Substitutions in a minibinder against a MoaF-like protein

The binder covered a surface of beta strands and adjoining loops on a MoaF-like domain-containing protein from Amycolatopsis. The strands displayed aromatic side chains and methionines, and the loops included several acidic residues.

Target sequence: MNDFPLTGQIWRIDYGEIAFEHDYRVPGKLSFVLPTDGSTMTVDLAVTKLRDNLYLLRFEDGGYASMVAIEDLAANTVNTTMFVHHDSSMMNFTGKISRVDA

Starting design, a helical minibinder of 94 residues: MKDEEYLLERSLEGLKDYLGEELYNVFEDFKEFFSEVLREYMKSGKKKNLNEIFRRYFPEFKKRVGNLSEEEKKELGMLFFPAQFVLISIIRQN

The two are predicted to dock like this:
């Protein structure tokens, strides 16, 4: 696993209509809060450093969707593509990222 | 049912194939939950935050689906993430 500078931190991912919190505190994992019971879902996170301050993140959500996100730490932006497995559709969302843990 | 609610339910229907059979009977409640959220968002003139609306409607969804095993809760919870993005895509088209 590449050294991901956000490892150990919690970040907000704000797409406008909705925002998510990405919990990077466990290396190699991404956690977020489930709306069902407030519990945490944890998935494997693959990170590739593209260049200084630019990282490619990949993770899957239970076989239903694959996520590829490009995080630009200089601009504090994210460009996320979601591939929905059942119909092969792809959706793209851009957003702003910010650190929320102290 | 309004056109955007119909589109949302059709777009979510494909996710049913990924559920274990024991969750098929809660999938209608899952679709209704997202339809309720969409309806509230549109009624607000697109001024409310979706996170707030989810928090408002989730307790009623939980009551309707009743007791689920921990494994069933995990499986259903994994569908919420892609379903939220499907919802956003419907919102942005209208």

Every structure and binding outcome described here was computed, and none was measured. Each design was made from the running best, initially the starting design, and compared with it. Substitutions always refer to the binder.

1. The first design combined G14F, N51Q and R92H. In helix 1, G14 grazed target H86; in helix 3, N51 hydrogen-bonded to the backbone of target A19; and in helix 4, R92 formed a salt bridge with target E17 and a hydrogen bond to the backbone of target Y15. Predicted affinity was much lower, and no reliable binding pose emerged. Histidine, shorter and mostly uncharged, probably could not replace arginine, although any of the three changes could have been responsible.

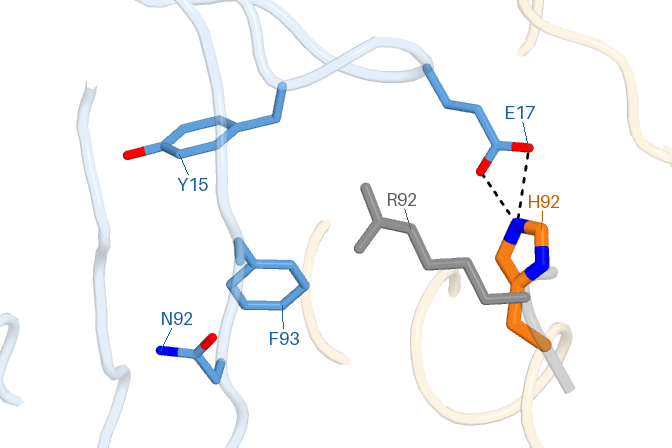
R92H beside target Y15, E17 and F93, with the old side chain in gray, the new one in orange and target residues in blue. Throughout, dashed lines are the polar contacts of just the one model drawn; some don't hold up in repeat predictions, and the text doesn't count them.

2. N51M came with M78P and F80I in helix 4. N51 bonded to target A19, M78 rested on target M41 and Y64, and F80 lay against target P35 and T36. The design underperformed badly in silico and could not be placed with confidence. Proline may have distorted the helix, while methionine could not reproduce asparagine's hydrogen bonding.

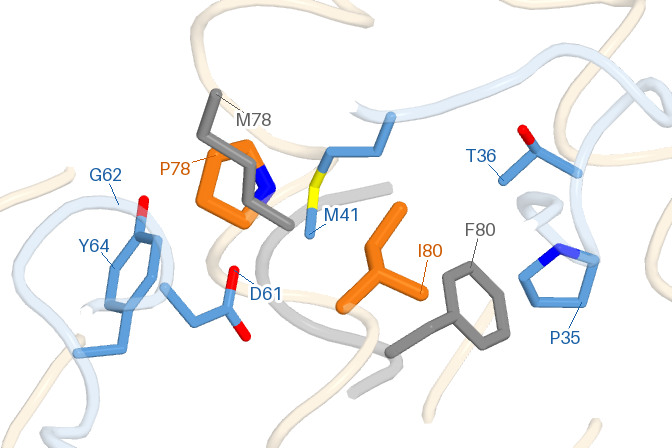
M78P and F80I overlaid on the earlier pose, near target P35, T36, M41 and Y64.

3. L50Q, N51L and I88S surrounded target I18. Both L50 and I88 touched it, also reaching target E17 and F93 respectively, while N51 bonded to target A19. The modelled interaction got far weaker, leaving the pose uncertain. Two new polar side chains plausibly suited this hydrophobic spot poorly, though N51L may also have contributed.

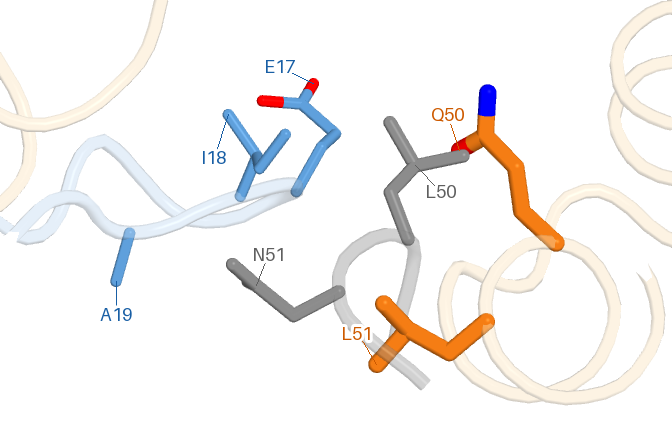
L50Q and N51L superimposed on the earlier pose beside target E17, I18 and A19.

4. The next design carried N49D, N51Q, F81Y and F85L. Loop residue N49 brushed target G16 and E17, near the bond from N51 to target A19. The two phenylalanines shared a patch that included target F20, F32, F59, M67 and F93. The set was predicted to be strongly deleterious, with no dependable pose. Possible causes included a hydroxyl buried among nonpolar groups, lost aromatic surface and a new acid beside target E17.

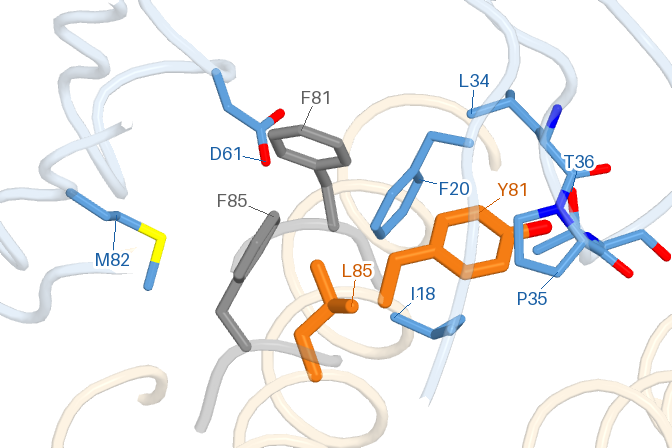
F85L and F81Y laid over the earlier pose, near target F20, L34, D61 and M82.

5. F54L alone altered a helix 3 residue that leaned on target I18. Predicted affinity was higher, and this design became the running best. Leucine touched the same isoleucine, so the contacts did not explain the gain.

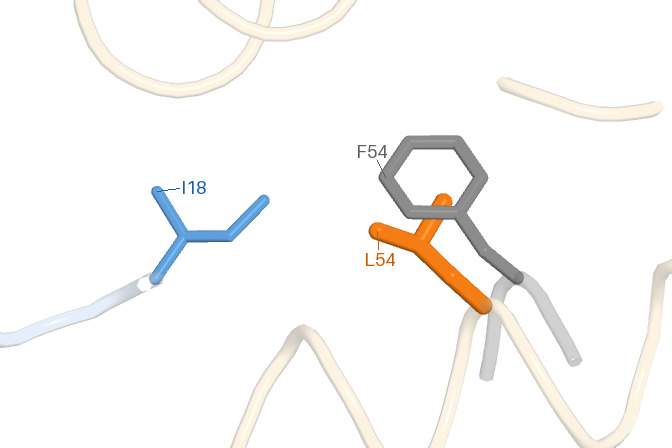
F54L next to target I18.

6. N51E put an acid in place of the amide that touched target I18 and bonded to the backbone of target A19. The modelled interaction became much weaker, and no trustworthy pose remained. In this sequence background, the hydrogen bond may have helped seat helix 3, or the added charge may have been unwelcome near the target's acids.

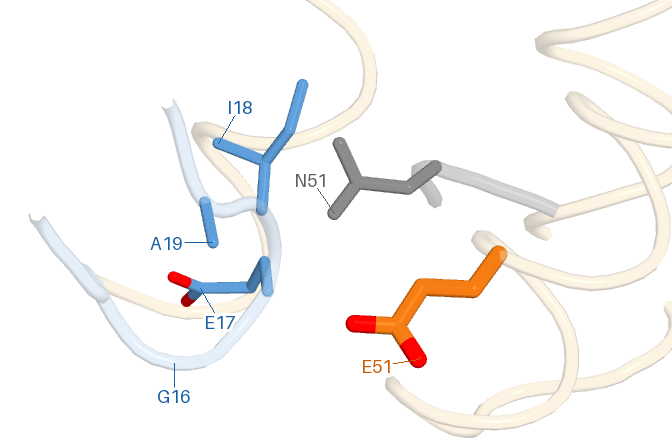
N51E overlaid on the earlier pose alongside target G16, E17, I18 and A19.

7. E70D, K73E and R92Q all fell in helix 4. E70 and K73 had no consistent target contact, whereas R92 held target E17 and the backbone of target Y15. This design underperformed by a wide margin in silico. D70 and E73 still made no lasting contact, and Q92 offered only a hydrogen bond to target E17. The lost salt bridge and a more negative binder could both have mattered.

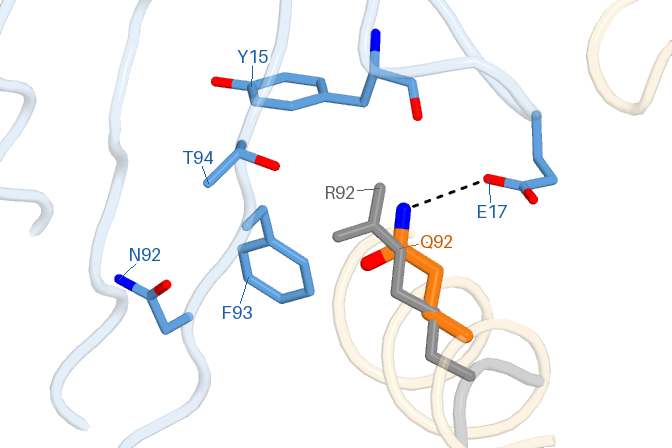
R92Q with target Y15, E17 and F93.

8. R92Q was then made alone, again replacing the arginine that engaged target Y15 and E17. Predicted affinity was lower. Glutamine touched target E17 and hydrogen-bonded to it, but the salt bridge and the bond to target Y15 were gone, which likely explained the decline. The larger drop in design 7 suggested an additional cost from E70D, K73E or both.

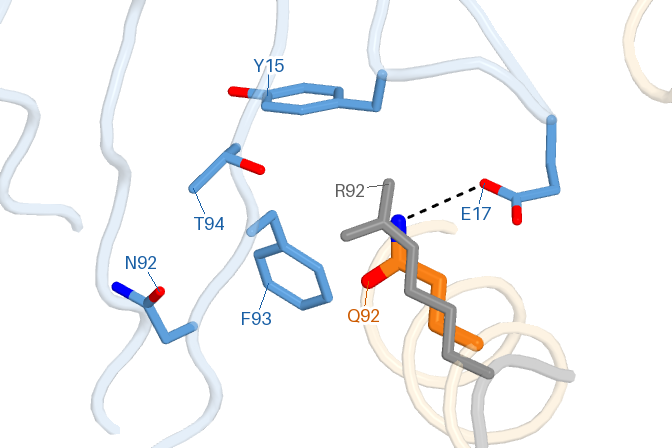
R92Q among target Y15, E17, F93 and T94.

9. L15V, G77T, P82R and R92H were introduced together. L15 skimmed target Y64 and H86, G77 skimmed target L34, P82 sat against target D61 and Y64, and R92 paired with target E17. The combination was predicted to be highly deleterious and gave no convincing pose. Arginine may have been too bulky at position 82, and the salt bridge from position 92 was probably lost.

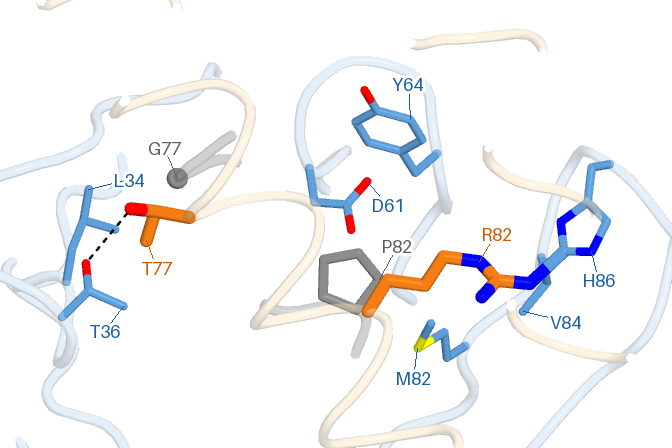
P82R and G77T near target L34, D61, Y64 and M82.

10. V86I and S89Y enlarged two helix 4 residues facing target M91, which V86 only grazed and S89 contacted more fully. The pair outperformed the running best in silico and was carried forward. I86 reached target Y64 and M91, and Y89 covered target M91 and F93. Broader hydrophobic packing apparently outweighed losses elsewhere, including a hydrogen bond from the backbone of binder Y18 to target Y64.

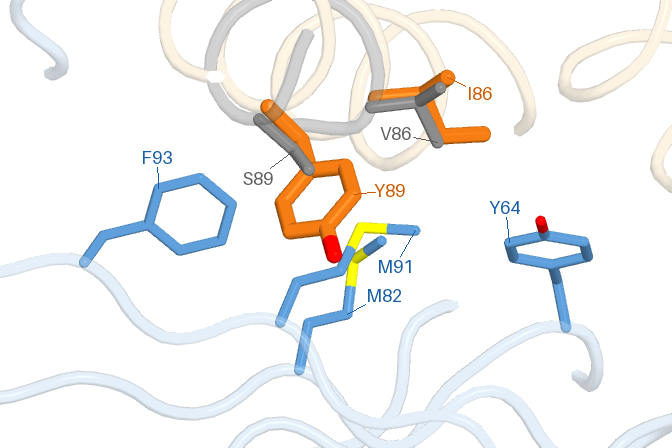
S89Y and V86I with target Y64, M82, M91 and F93.

11. This design joined G14F, F58Y, Q84N and F85Y. G14 lightly touched target Y64 and H86, F58 met target T36 and D37, and Q84 met target I18, F20 and P35. F85 nestled among target Y15, F20, M67, M82 and F93. Predicted affinity fell sharply, and the binder's placement was unresolved. A hydroxyl in the largely nonpolar surroundings of position 85 was one plausible cause among the four changes.

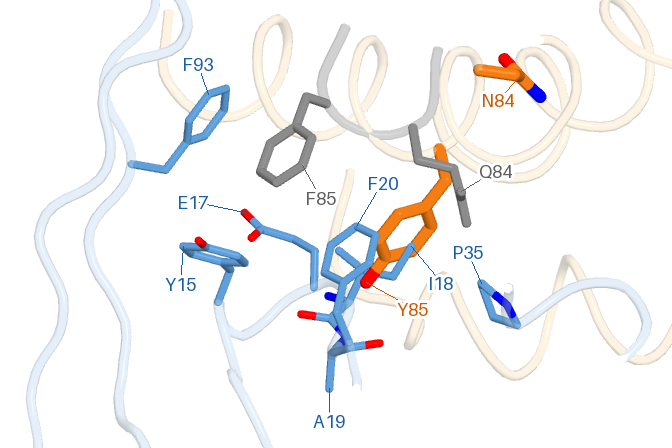
F85Y and Q84N superimposed on the earlier pose, near target Y15, I18, F20, P35 and F93.

12. P82A replaced a proline lying against target Y64, and R92N shortened the partner of target Y15 and E17. The modelled interaction weakened greatly, with no reliable pose to inspect. Asparagine lacks arginine's charge and reach, so it probably shared glutamine's shortcomings, but the effect of P82A could not be separated.

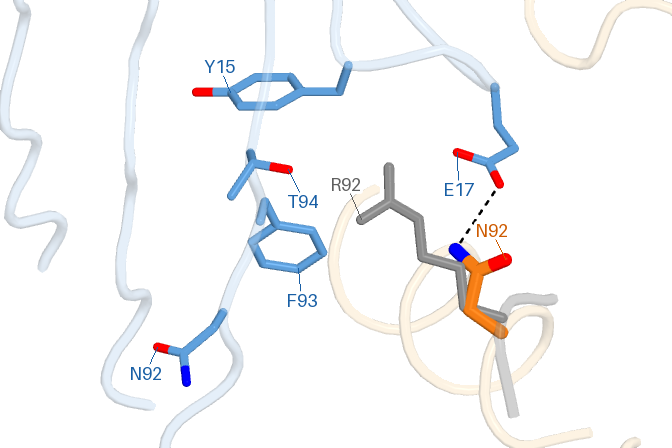
R92N beside target Y15, E17 and F93.

13. L15Y, N51W, M78I and F80L spanned three helices. L15 contacted target Y64, M78 target M41, and F80 target T36, while N51 touched target I18 and bonded to target A19. In silico, the design fell far short of the running best, and its pose was uncertain. Tryptophan might have crowded the target backbone, although the other substitutions remained suspects.

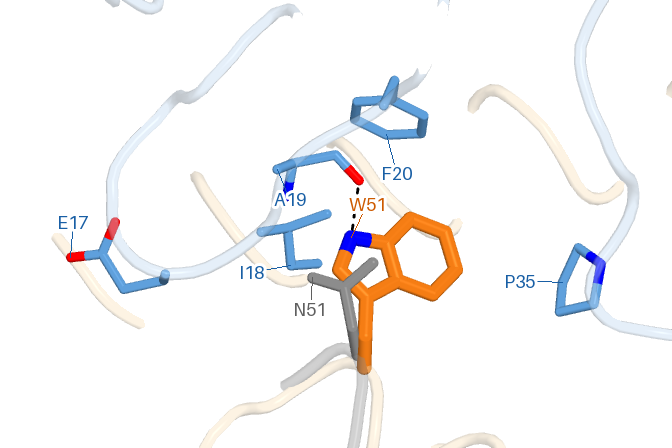
N51W near target E17, I18, A19 and P35.

14. S11R and L15F in helix 1 accompanied G77K and F80I in helix 4. S11 brushed target Y64 and L15 rested on it, while G77 brushed target L34 and F80 rested on target T36. The set was predicted to be beneficial, and all four entered the running best. R11 lay against target M91, and F15 spread over target Y64, V84 and H86. K77 ran along target L34 and hydrogen-bonded to the backbone of target T40, whereas I80 scarcely reached target T36. Wider coverage and added positive charge near an acidic surface may both have helped.

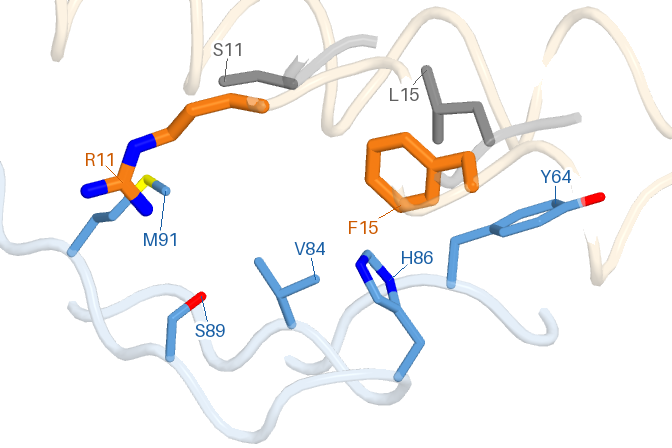
L15F and S11R with target Y64, V84, H86 and M91.

15. N51E returned alongside M78H and Q84I. N51 and Q84 both touched target I18 and P35, N51 also bonded to target A19, and M78 lay among target M41, D61, G62 and Y64. The modelled interaction got stronger, and all three were kept. H78 retained methionine's neighbours and added hydrogen bonds to target D61 and the backbone of target G62. E51 lost the bond to target A19, I84 touched target P35, and binder F81 gained contact with target F20 and L34. Since N51E alone had been strongly unfavorable in design 6, its companions or the intervening substitutions probably offset or removed its cost.

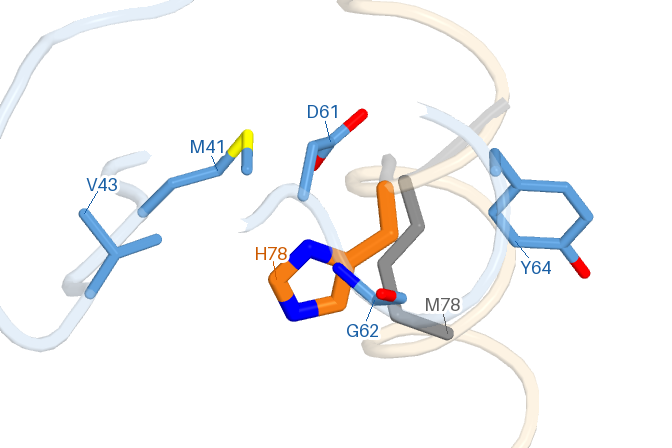
M78H among target M41, D61, G62 and Y64.

16. F58I, I86Y and R92Y came next. F58 covered target T36 and D37, I86 touched target M91, and R92 engaged target Y15 and E17. Predicted affinity was far lower. Yet I58 kept the same partners, Y86 added hydrogen bonds to target H86 and D87, and Y92 bonded to the target backbone at Y15 and E17. These bonds seemingly could not make up for the losses, which included the salt bridge and the contact between binder R11 and target M91.

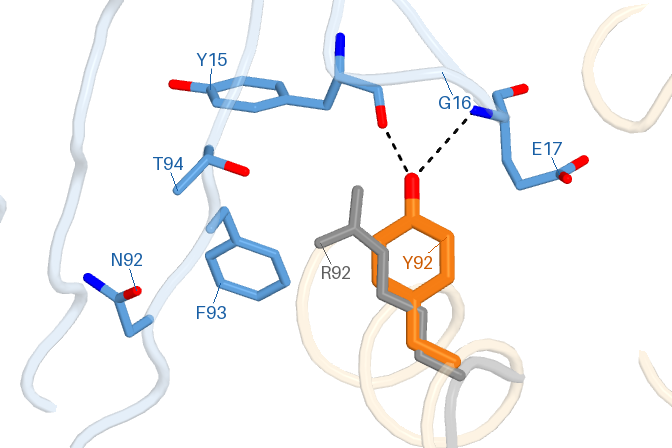
R92Y beside target Y15, G16, E17 and F93.

17. G14T and K77V introduced two beta-branched residues. G14 only grazed target H86, but K77 lay across target L34 and M41 and bonded to the backbone of target T40. The design underperformed severely in silico and yielded no credible pose. Valine lacks lysine's reach and side-chain hydrogen bonding, and beta branching tends to destabilize helices, so either substitution could have hurt.

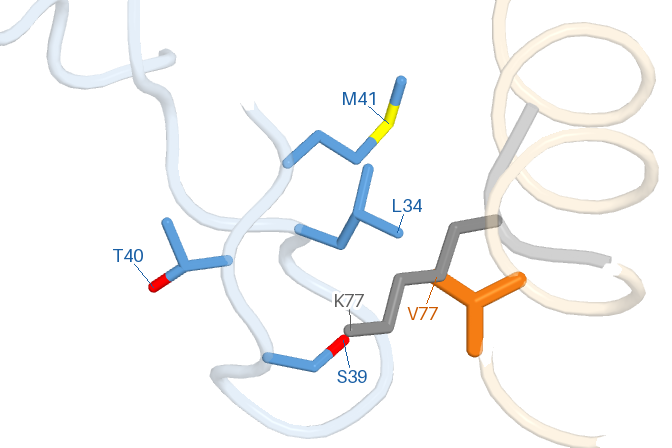
K77V laid over the earlier pose, near target L34, S39, T40 and M41.

18. L19V trimmed a binder loop residue resting on target Y64. It was predicted to be roughly neutral and was not adopted. Valine still touched the tyrosine, suggesting that either aliphatic side chain could serve there.

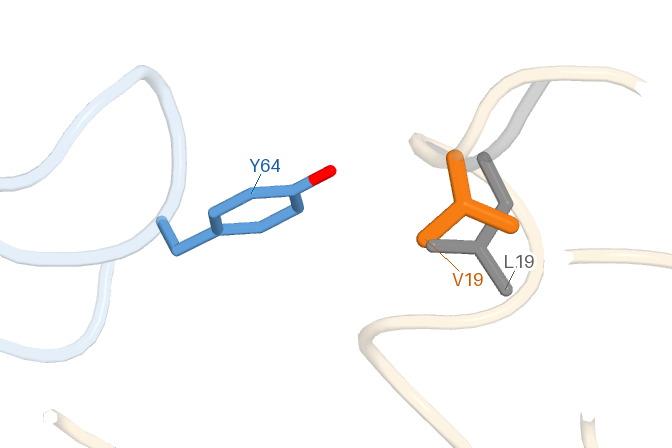
L19V next to target Y64.

Design 15 was the best overall, with a confidently modelled interface and much higher predicted affinity than the start. It carried S11R, L15F, N51E, F54L, G77K, M78H, F80I, Q84I, V86I and S89Y.

Final sequence: MKDEEYLLERRLEGFKDYLGEELYNVFEDFKEFFSEVLREYMKSGKKKNLEEILRRYFPEFKKRVGNLSEEEKKELKHLIFPAIFILIYIIRQN

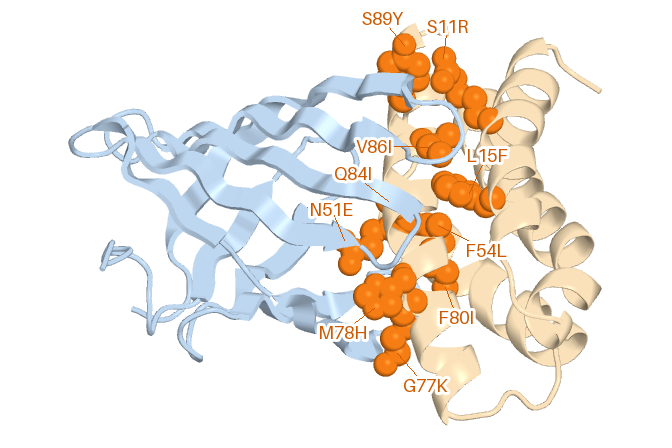
The whole final complex, with the target in pale blue, the binder in pale orange and side chains that differ from the start as orange spheres.

Against this target, the predictions favored a helix presenting hydrophobic side chains to the strands. Binder F81 and F85 occupied the patch around target F20 and M67, while binder I86, I88 and Y89 extended the cover to target I18, M91 and F93. The two phenylalanines were changed only in combinations, so their individual importance remained an inference. Leucine was preferred over phenylalanine at binder position 54.

Around that core, the clearest preference was for arginine at binder position 92, paired with target E17. Favorable combinations also placed lysine at 77 to reach the backbone of target T40, histidine at 78 to bond with target D61 and G62, arginine at 11 against target M91, and phenylalanine at 15 against target Y64 and H86.

The predictions disfavored replacing binder R92, as well as combinations that made the hydrophobic contacts more polar, put proline at 78 or put a beta-branched residue at 77. Binder position 51 depended on context: asparagine was replaced without a predicted loss only once, by glutamate, in a later background and together with M78H and Q84I.